A leucine flanked by acidic side chains marks this site on a 3'-5' exonuclease from Pseudomonadaceae. It sits on a helix with several glutamates and an arginine, and nearby loops add more negative charge. The binder is a helical minibinder of 64 residues. All structures and binding changes here are computed, not measured.

Target sequence: MTHYVIDLETLGKKAPAPIVAIGCVRIDGLAITGERYWQIDLASAMAHGGVPDASTITWWLQQGDEARREIDGSTPGLDLPRALEQVAEFMLEQDGDRLVWGNGATFDNVILRRAFDDCAIEAPWPFWHDRDLRTILGLYPEAKAREFEGVKHHALHDARHEARMLIDALRMHEQRNSERGITVAPERDCRFEVGSGEAFGLQVVVDPAMPPNAIRLVQS

Starting binder: MRPRTEREANRAVRRLIRALEDAGLPEAERDRALIEAAGDGRFLLTPRARLLLHIARRREAERS

This is the structural model for those sequences.
């Protein structure tokens, strides 16, 4: 199971907002294993169906100079379809299922999927693999305590920050499951006649000296 | 439905691409070979294969 965190910078709040930057961070085994950043030509995004909204334009005008470089054309952007091909190539570098996390998914994932559709390019993940960072951070709010590094509203720096929070939340989730496994059976009930191993993420301990009628667990 | 065939198909696509690159073929000839291999049914169309085929067909259309 591979995780991808996406962050979009756009000129709108909803699909089909023009995408001007994409950050994408790959996570394997609770570690960042890849990062990609694409700047997208605004004219290309609009030519492929992007519709800006006024409040987002005004909001960008209120940001500092460093943040506004995401949208001000100071660096040439890619043609939108070419950027989307590269996004798909990055996500499809690895076999198997992939989960794609937005912050929230109703913004990042919906806008990005609409852009794939409008460019007639198949999105590299099925919609039921959409994940929302806001949901998991609601369950593990301590993961939000991580200090931001970089330029706020830079698509890659935001995606990296979000990926670090996701890793912390996933680690907390794994610890919660391990604590349940440690307490599955009291010491008196841990004497079993089955082979040692794991069942449902729990450590199973076999003790052949157990009375036959006490309990017999079959590892599943 | 086809987890073992998808992995095998992705390996076949990777081998084909690598073989075409090792042969030193120009991009246009690699694209044509990929399009022909897909039409001949030499590999299952996985998400990765569909992306690579889309890119090859787009580049061919741009060359016309």
């Amino acid at each position: 199971m591979t995780h991808y965190v996406i962050d979009l910078e756009t000129l709108g709040k909803k699909a089909p907002a023009p995408i001007v930057a994409i950050g994408c961070v790959r996570i394997d085994g609770l570690a960042i294993t890849g990062e990609r950043y694409w700047q997208i030509d605004l004219a290309s995004a609009m030519a492929h169906g992007g519709v800006p909204d006024a409040s987002t334009i005004t909001w960008w005008l209120q940001q500092g100079d460093e943040a506004r470089r995401e949208i001000d054309g100071s660096t040439p952007g890619l043609d939108l379809p070419r950027a989307l091909e590269q996004v798909a190539e990055f996500m499809l570098e690895q076999d198997g299922d992939r989960l794609v996390w937005g912050n929230g998914a109703t913004f990042d994932n919906v806008i990005l999927r609409r852009a794939f559709d409008d460019c007639a390019i198949e999105a590299p993940w099925p919609f039921w693999h959409d994940r929302d960072l806001r949901t998991i951070l609601g369950l593990y709010p301590e993961a939000k305590a991580r200090e931001f590094e970089g330029v706020k509203h830079h698509a890659l720096h935001d995606a990296r920050h979000e990926a670090r929070m996701l890793i912390d939340a996933l680690r907390m989730h794994e610890q919660r499951n391990s604590e349940r496994g440690i307490t599955v059976a009291p010491e008196r009930d841990c004497r079993f006649e089955v082979g040692s191993g794991e069942a449902f993420g729990l450590q199973v301990v076999v003790d052949p000296a157990m009375p036959p009628n006490a309990i017999r667990l079959v590892q599943s | 439905m086809r987890p073992r065939t998808e992995r095998e198909a992705n390996r076949a696509v990777r081998r084909l691409i690598r073989a075409l690159e090792d042969a030193g073929l120009p991009e246009a000839e690699r694209d044509r070979a990929l399009i022909e291999a897909a039409g001949d049914g030499r590999f299952l169309l996985t998400p990765r294969a569909r992306l690579l085929l889309h890119i090859a067909r787009r580049r061919e259309a741009e060359r016309s």

At the start, binder helix 3 makes most of the contact. Its Pro47, Leu51, His54 and Ile55 lie against a patch formed by target Glu85, Ala88, Glu89, Leu92 and Ile121. Binder Arg48 hydrogen-bonds to the target backbone, while Arg50 and Arg58 pair with target glutamates. From helix 1, binder Asn10 reaches Asp95 in a target loop.

Step 1. Relative to the starting design, p.Arg7His with p.Arg58Glu is predicted to strongly disfavor complex formation. Binder Arg7 in helix 1 has no lasting partner, whereas Arg58 forms a salt bridge with target Glu85 and rests against target Arg82 despite their shared charge. The variant cannot be placed reliably. Repulsion between Glu58 and target Glu85 is a plausible cause, but this step does not separate the swaps.

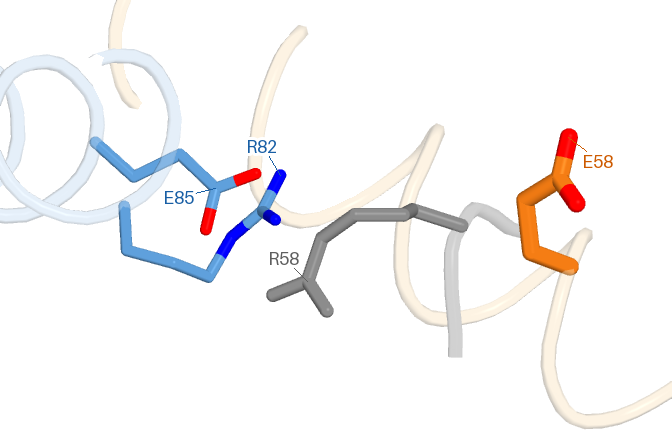
The p.Arg58Glu swap laid onto the earlier pose, with the old side chain gray, the new one orange, and target Arg82 and Glu85 blue. The close-ups each come from a single predicted structure, whose polar contacts are dashed; the text counts only contacts that most of the models share.

Step 2. Introduced into the binder, p.Arg58Trp gives a predicted affinity that is severely compromised. No dependable bound arrangement emerges. Tryptophan offers a broad ring but no charge, which suggests that bulk cannot replace the salt bridge to target Glu85.

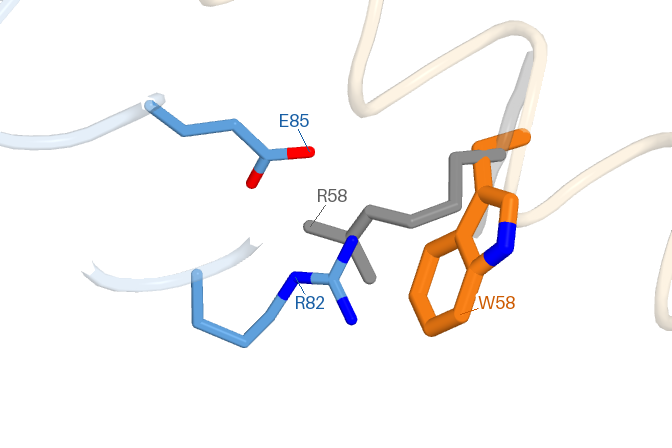
The p.Arg58Trp swap laid onto the earlier pose, beside target Arg82 and Glu85.

Step 3. What is modeled here is p.His54Ile, and it appears to impair binding greatly. Binder His54 lies against target Glu85 and Ile121, and with isoleucine the binder's placement becomes uncertain. A flat, polar ring may suit this half-charged, half-greasy spot better than a branched hydrocarbon.

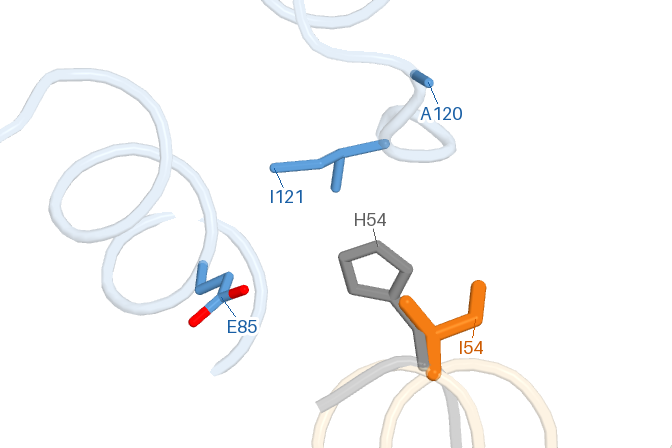
The p.His54Ile swap on the earlier pose, with target Glu85, Ala120 and Ile121.

Step 4. Think of p.Arg7Lys with p.Arg50Pro as a major downgrade to predicted binding. Binder Arg7 has no steady contact to lose, but Arg50 forms a salt bridge with target Glu122. Proline removes that charge and lacks the backbone hydrogen that helps hold a helix together. Either effect could matter, though paired swaps and an unresolved pose leave the cause open.

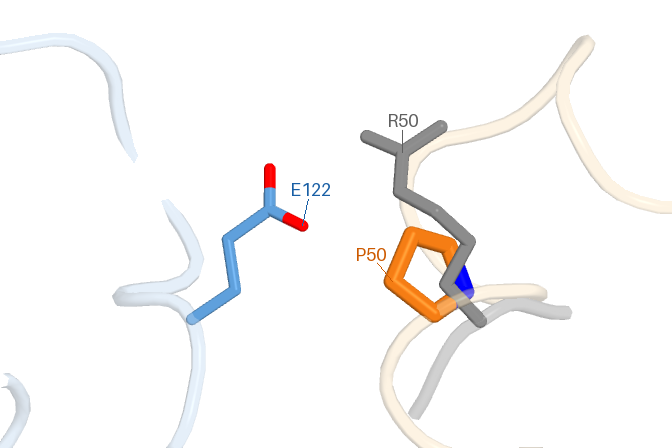
The p.Arg50Pro swap beside target Glu122.

Step 5. The computed affinity conferred by p.Arg7His alone exceeds that of the starting design. Where arginine has no regular partner, histidine hydrogen-bonds to target Asp95 and nestles against it, perhaps because the compact ring fits the available distance. This also points to p.Arg58Glu as the likelier problem in step 1. The His7 variant becomes the working design.

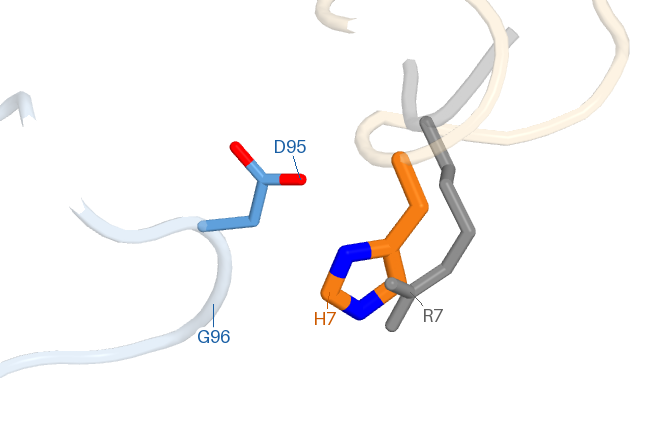
The p.Arg7His swap near target Asp95 and Gly96.

Step 6. Relative to the working design, p.Glu21Lys with p.Leu51Val seems to strongly disfavor the modeled complex. Binder Glu21 in helix 1 makes no consistent contact, while Leu51 sits against target Ala88, Glu89 and Leu92. The variant has no trustworthy pose. Valine is shorter and less comfortable in a helix, so it may underfill this patch, although the charge reversal could contribute.

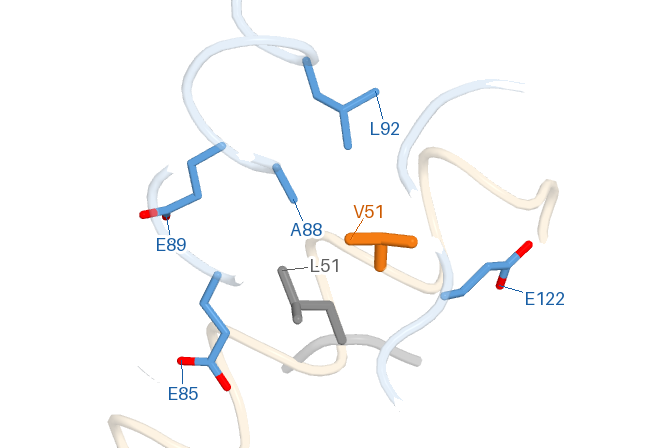
The p.Leu51Val swap facing target Ala88, Glu89 and Leu92.

Step 7. With p.Arg14Leu in the binder, predicted affinity is badly compromised. In the working design, Arg14 of helix 1 forms a salt bridge with target Asp95. Leucine finds no stable contact, and the binder adopts a different pose. The charge pair probably helps hold helix 1 against the loop.

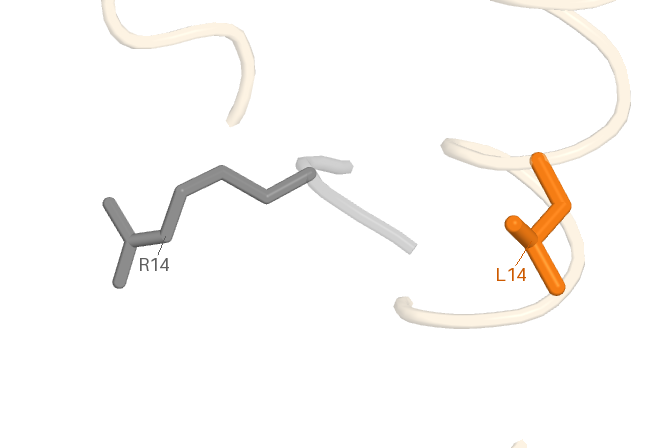
The p.Arg14Leu swap, with the old binder laid onto the new pose and no target residue near enough to draw.

Step 8. The swap modeled next is p.Glu6Tyr, and it appears to impair binding. Binder Glu6 in helix 1 only grazes target Gly96, and tyrosine gains no lasting partner. The binder shifts, and its His7 stops packing against target Asp95, so the cost may be indirect.

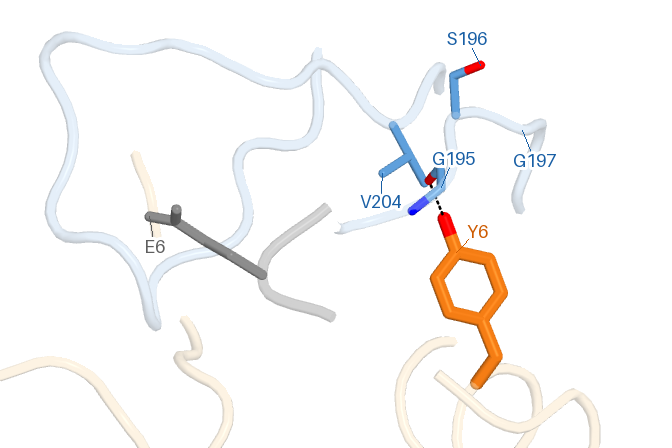
The p.Glu6Tyr swap, with the old binder laid onto the new pose, near target Gly195, Ser196, Gly197 and Val204.

Step 9. Think of p.Arg48Tyr as an upgrade to predicted binding. Binder Arg48 hydrogen-bonds to the backbone of target Leu92, whereas tyrosine lies against that residue. Covering a hydrophobic side chain with an aromatic ring plausibly outweighs both the lost bond and the loss of packing between binder His7 and target Asp95. Tyr48 joins His7 in the working design.

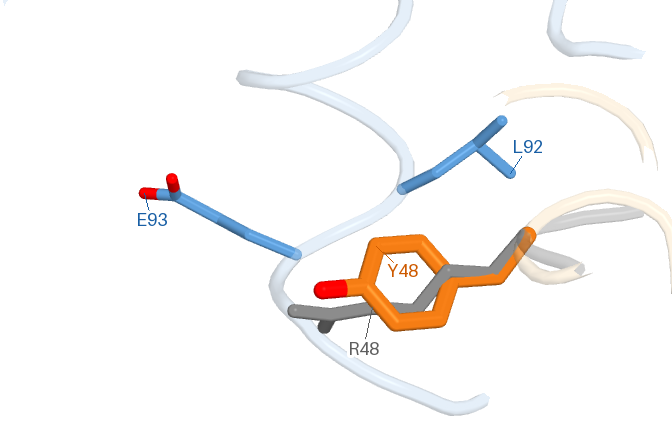
The p.Arg48Tyr swap beside target Leu92 and Glu93.

Step 10. The expected affinity conferred by p.Asn10Ser trails that of the working design. Binder Asn10 both hydrogen-bonds to target Asp95 and presses against it, while the smaller serine keeps only the bond. Binder Arg14 gains a hydrogen bond to the backbone of target Leu92, apparently too little to compensate.

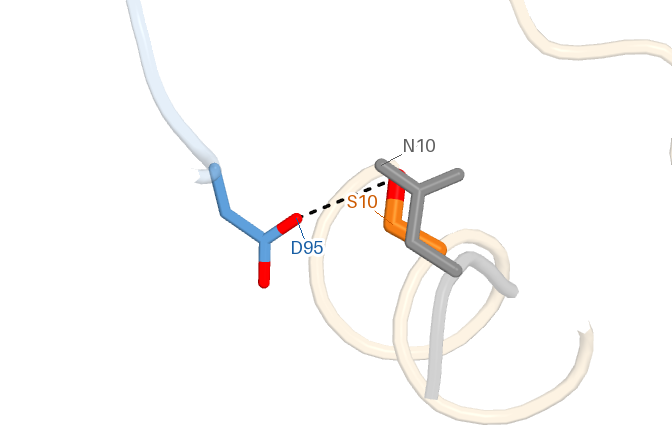
The p.Asn10Ser swap beside target Asp95.

Step 11. Relative to the working design, the reversal p.His7Arg is predicted to leave complex formation about the same. A hydrogen bond to target Asp95 gives way to a glancing contact. The contrast with step 5 may arise because His7 has already lost its packing in this background. The working design keeps histidine.

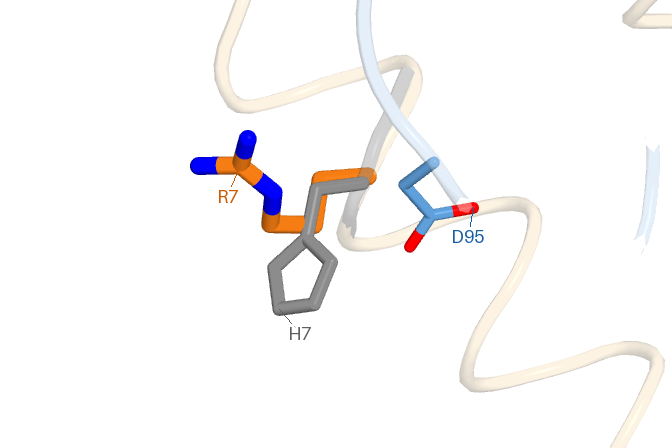
The p.His7Arg swap beside target Asp95.

Step 12. Introduced together, p.Arg11Glu and p.Leu52Arg give an improved predicted affinity. Neither original residue steadily engages the target. Arg52 in binder helix 3 now lies along target Glu89 and forms a salt bridge with it, and binder Arg14 gains a hydrogen bond to the backbone of target Leu92. Glu11 in helix 1 brings a like charge near target Asp95. The new salt bridge looks the likelier benefit, but neither swap is tested alone. Both are carried forward.

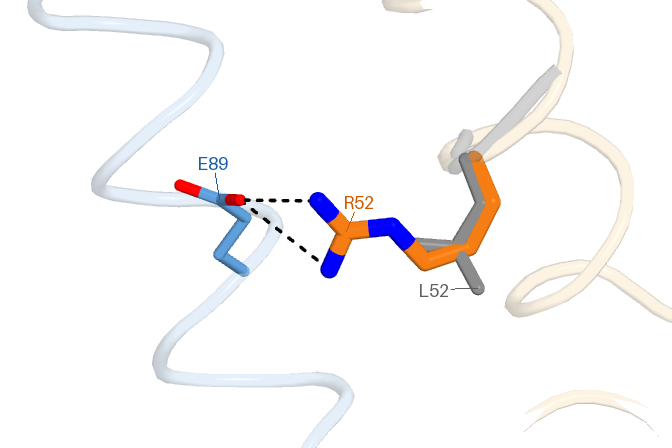
The p.Leu52Arg swap beside target Glu89.

Step 13. What is modeled in this case is p.Arg58Asn, and it appears to impair binding sharply. The salt bridge to target Glu85 becomes a hydrogen bond, and contact with target Arg82 disappears. Farther away, binder Arg14 loses a backbone hydrogen bond to target Glu93, and binder Tyr48 comes off target Leu92. A short, neutral residue here may loosen the wider interface.

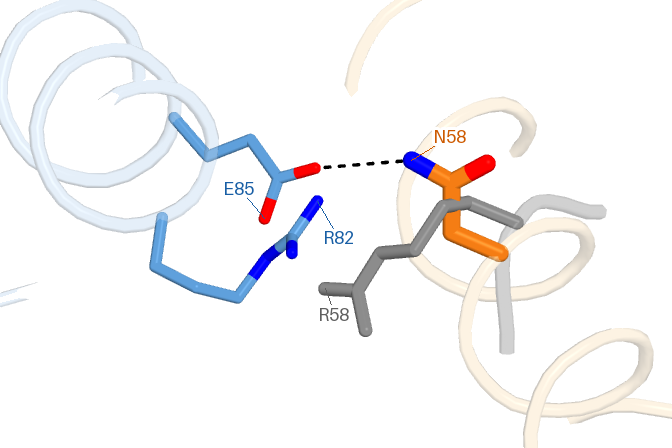
The p.Arg58Asn swap with target Arg82 and Glu85.

Step 14. Think of p.Asn10Phe with p.Glu11Met as a downgrade to computed binding. Phenylalanine spreads over target Glu93, Gln94 and Asp95 but gives up the hydrogen bond to Asp95. Methionine removes the like charge and finds no partner. Binder Arg14 also loses its salt bridge to target Asp95 and its bond to the Leu92 backbone. This loop seems to reward polar pairing over added coverage.

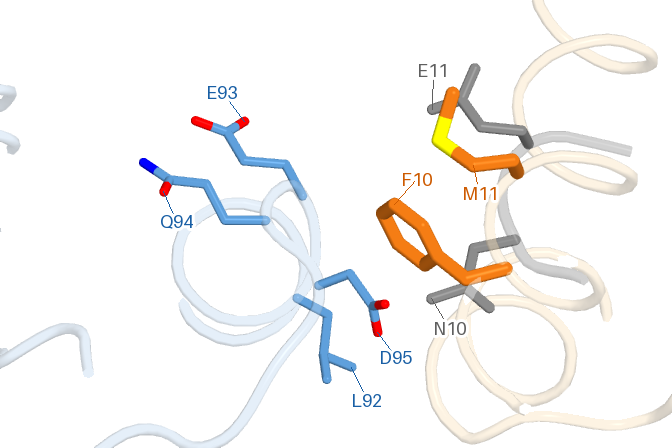
The p.Asn10Phe and p.Glu11Met swaps along target Leu92, Glu93, Gln94 and Asp95.

Step 15. The predicted affinity conferred by p.Arg58Ser trails that of the working design. Serine hydrogen-bonds to target Arg82, but the salt bridge to target Glu85 is gone and the binder shifts. The contacts do not explain why serine costs less than asparagine.

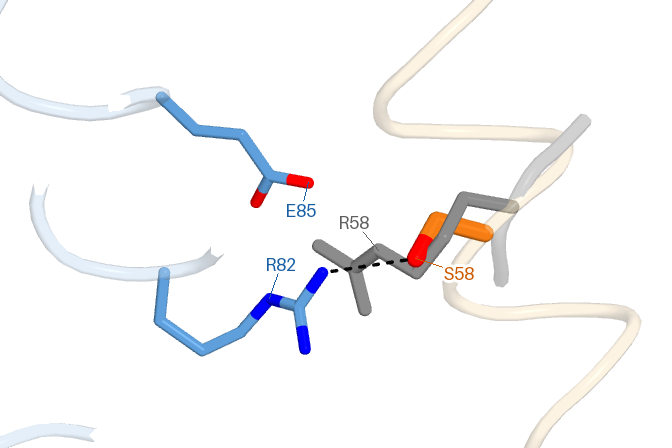
The p.Arg58Ser swap with target Arg82 and Glu85.

Step 16. Relative to the working design, p.His7Lys with p.Arg58Tyr is expected to strongly disfavor complex formation. Lysine touches target Asp95 without histidine's hydrogen bond. Tyrosine rests against target Arg82 and hydrogen-bonds to it, but does not pair with Glu85. Also lost are the packing of binder Asn10 against target Asp95, the bond from binder Arg14 to the target Glu93 backbone, and a salt bridge between binder Glu62 and target Arg82. Neither swap is isolated, though the result fits the other replacements of Arg58.

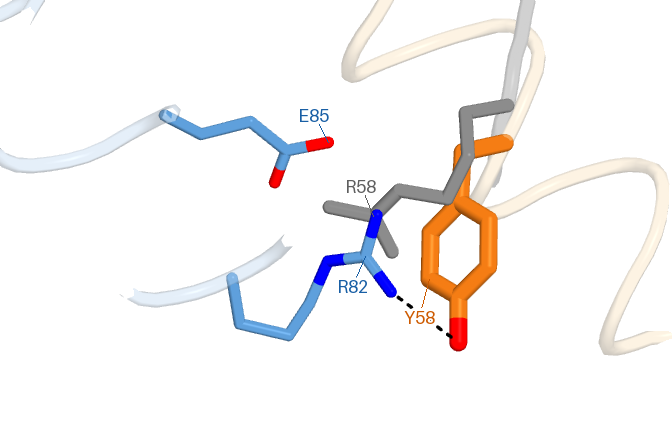
The p.Arg58Tyr swap with target Arg82 and Glu85.

The best design of the series comes from step 12 and carries p.Arg7His, p.Arg11Glu, p.Arg48Tyr and p.Leu52Arg. Its predicted binding is far better than that of the start, and its interface is modeled with confidence.

Best design: MRPRTEHEANEAVRRLIRALEDAGLPEAERDRALIEAAGDGRFLLTPYARLRLHIARRREAERS

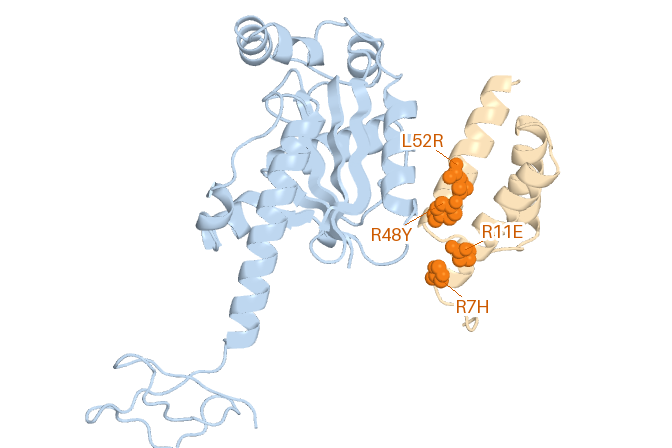
The whole final complex, with the target pale blue, the binder pale orange, and side chains that differ from the start as orange spheres.

The predictions favor a binder whose helix 3 combines a hydrophobic center with charged edges. At the center, Tyr48 lays a ring over target Leu92, a full-length leucine at position 51 reaches target Ala88, Glu89 and Leu92, and Ile55 lies along target Glu85 and Glu89. Binder position 54 suits histidine, which in the best design hydrogen-bonds to target Glu85 while touching Ile121. Around these, binder Arg50, Arg52 and Arg58 pair with target Glu122, Glu89 and Glu85 respectively, and binder Glu62 meets target Arg82. Arg58 has the most support, since every variant replacing it fares worse.

On helix 1, the predictions favor polar side chains gathered around target Asp95: arginine at binder position 14, asparagine at 10 and, less strictly, histidine at 7. They argue against trading these polar contacts, or those of His54 and Arg58, for hydrophobic bulk, and against tyrosine at position 6. Proline at 50 and valine at 51 also look best avoided, although each appears only alongside another swap.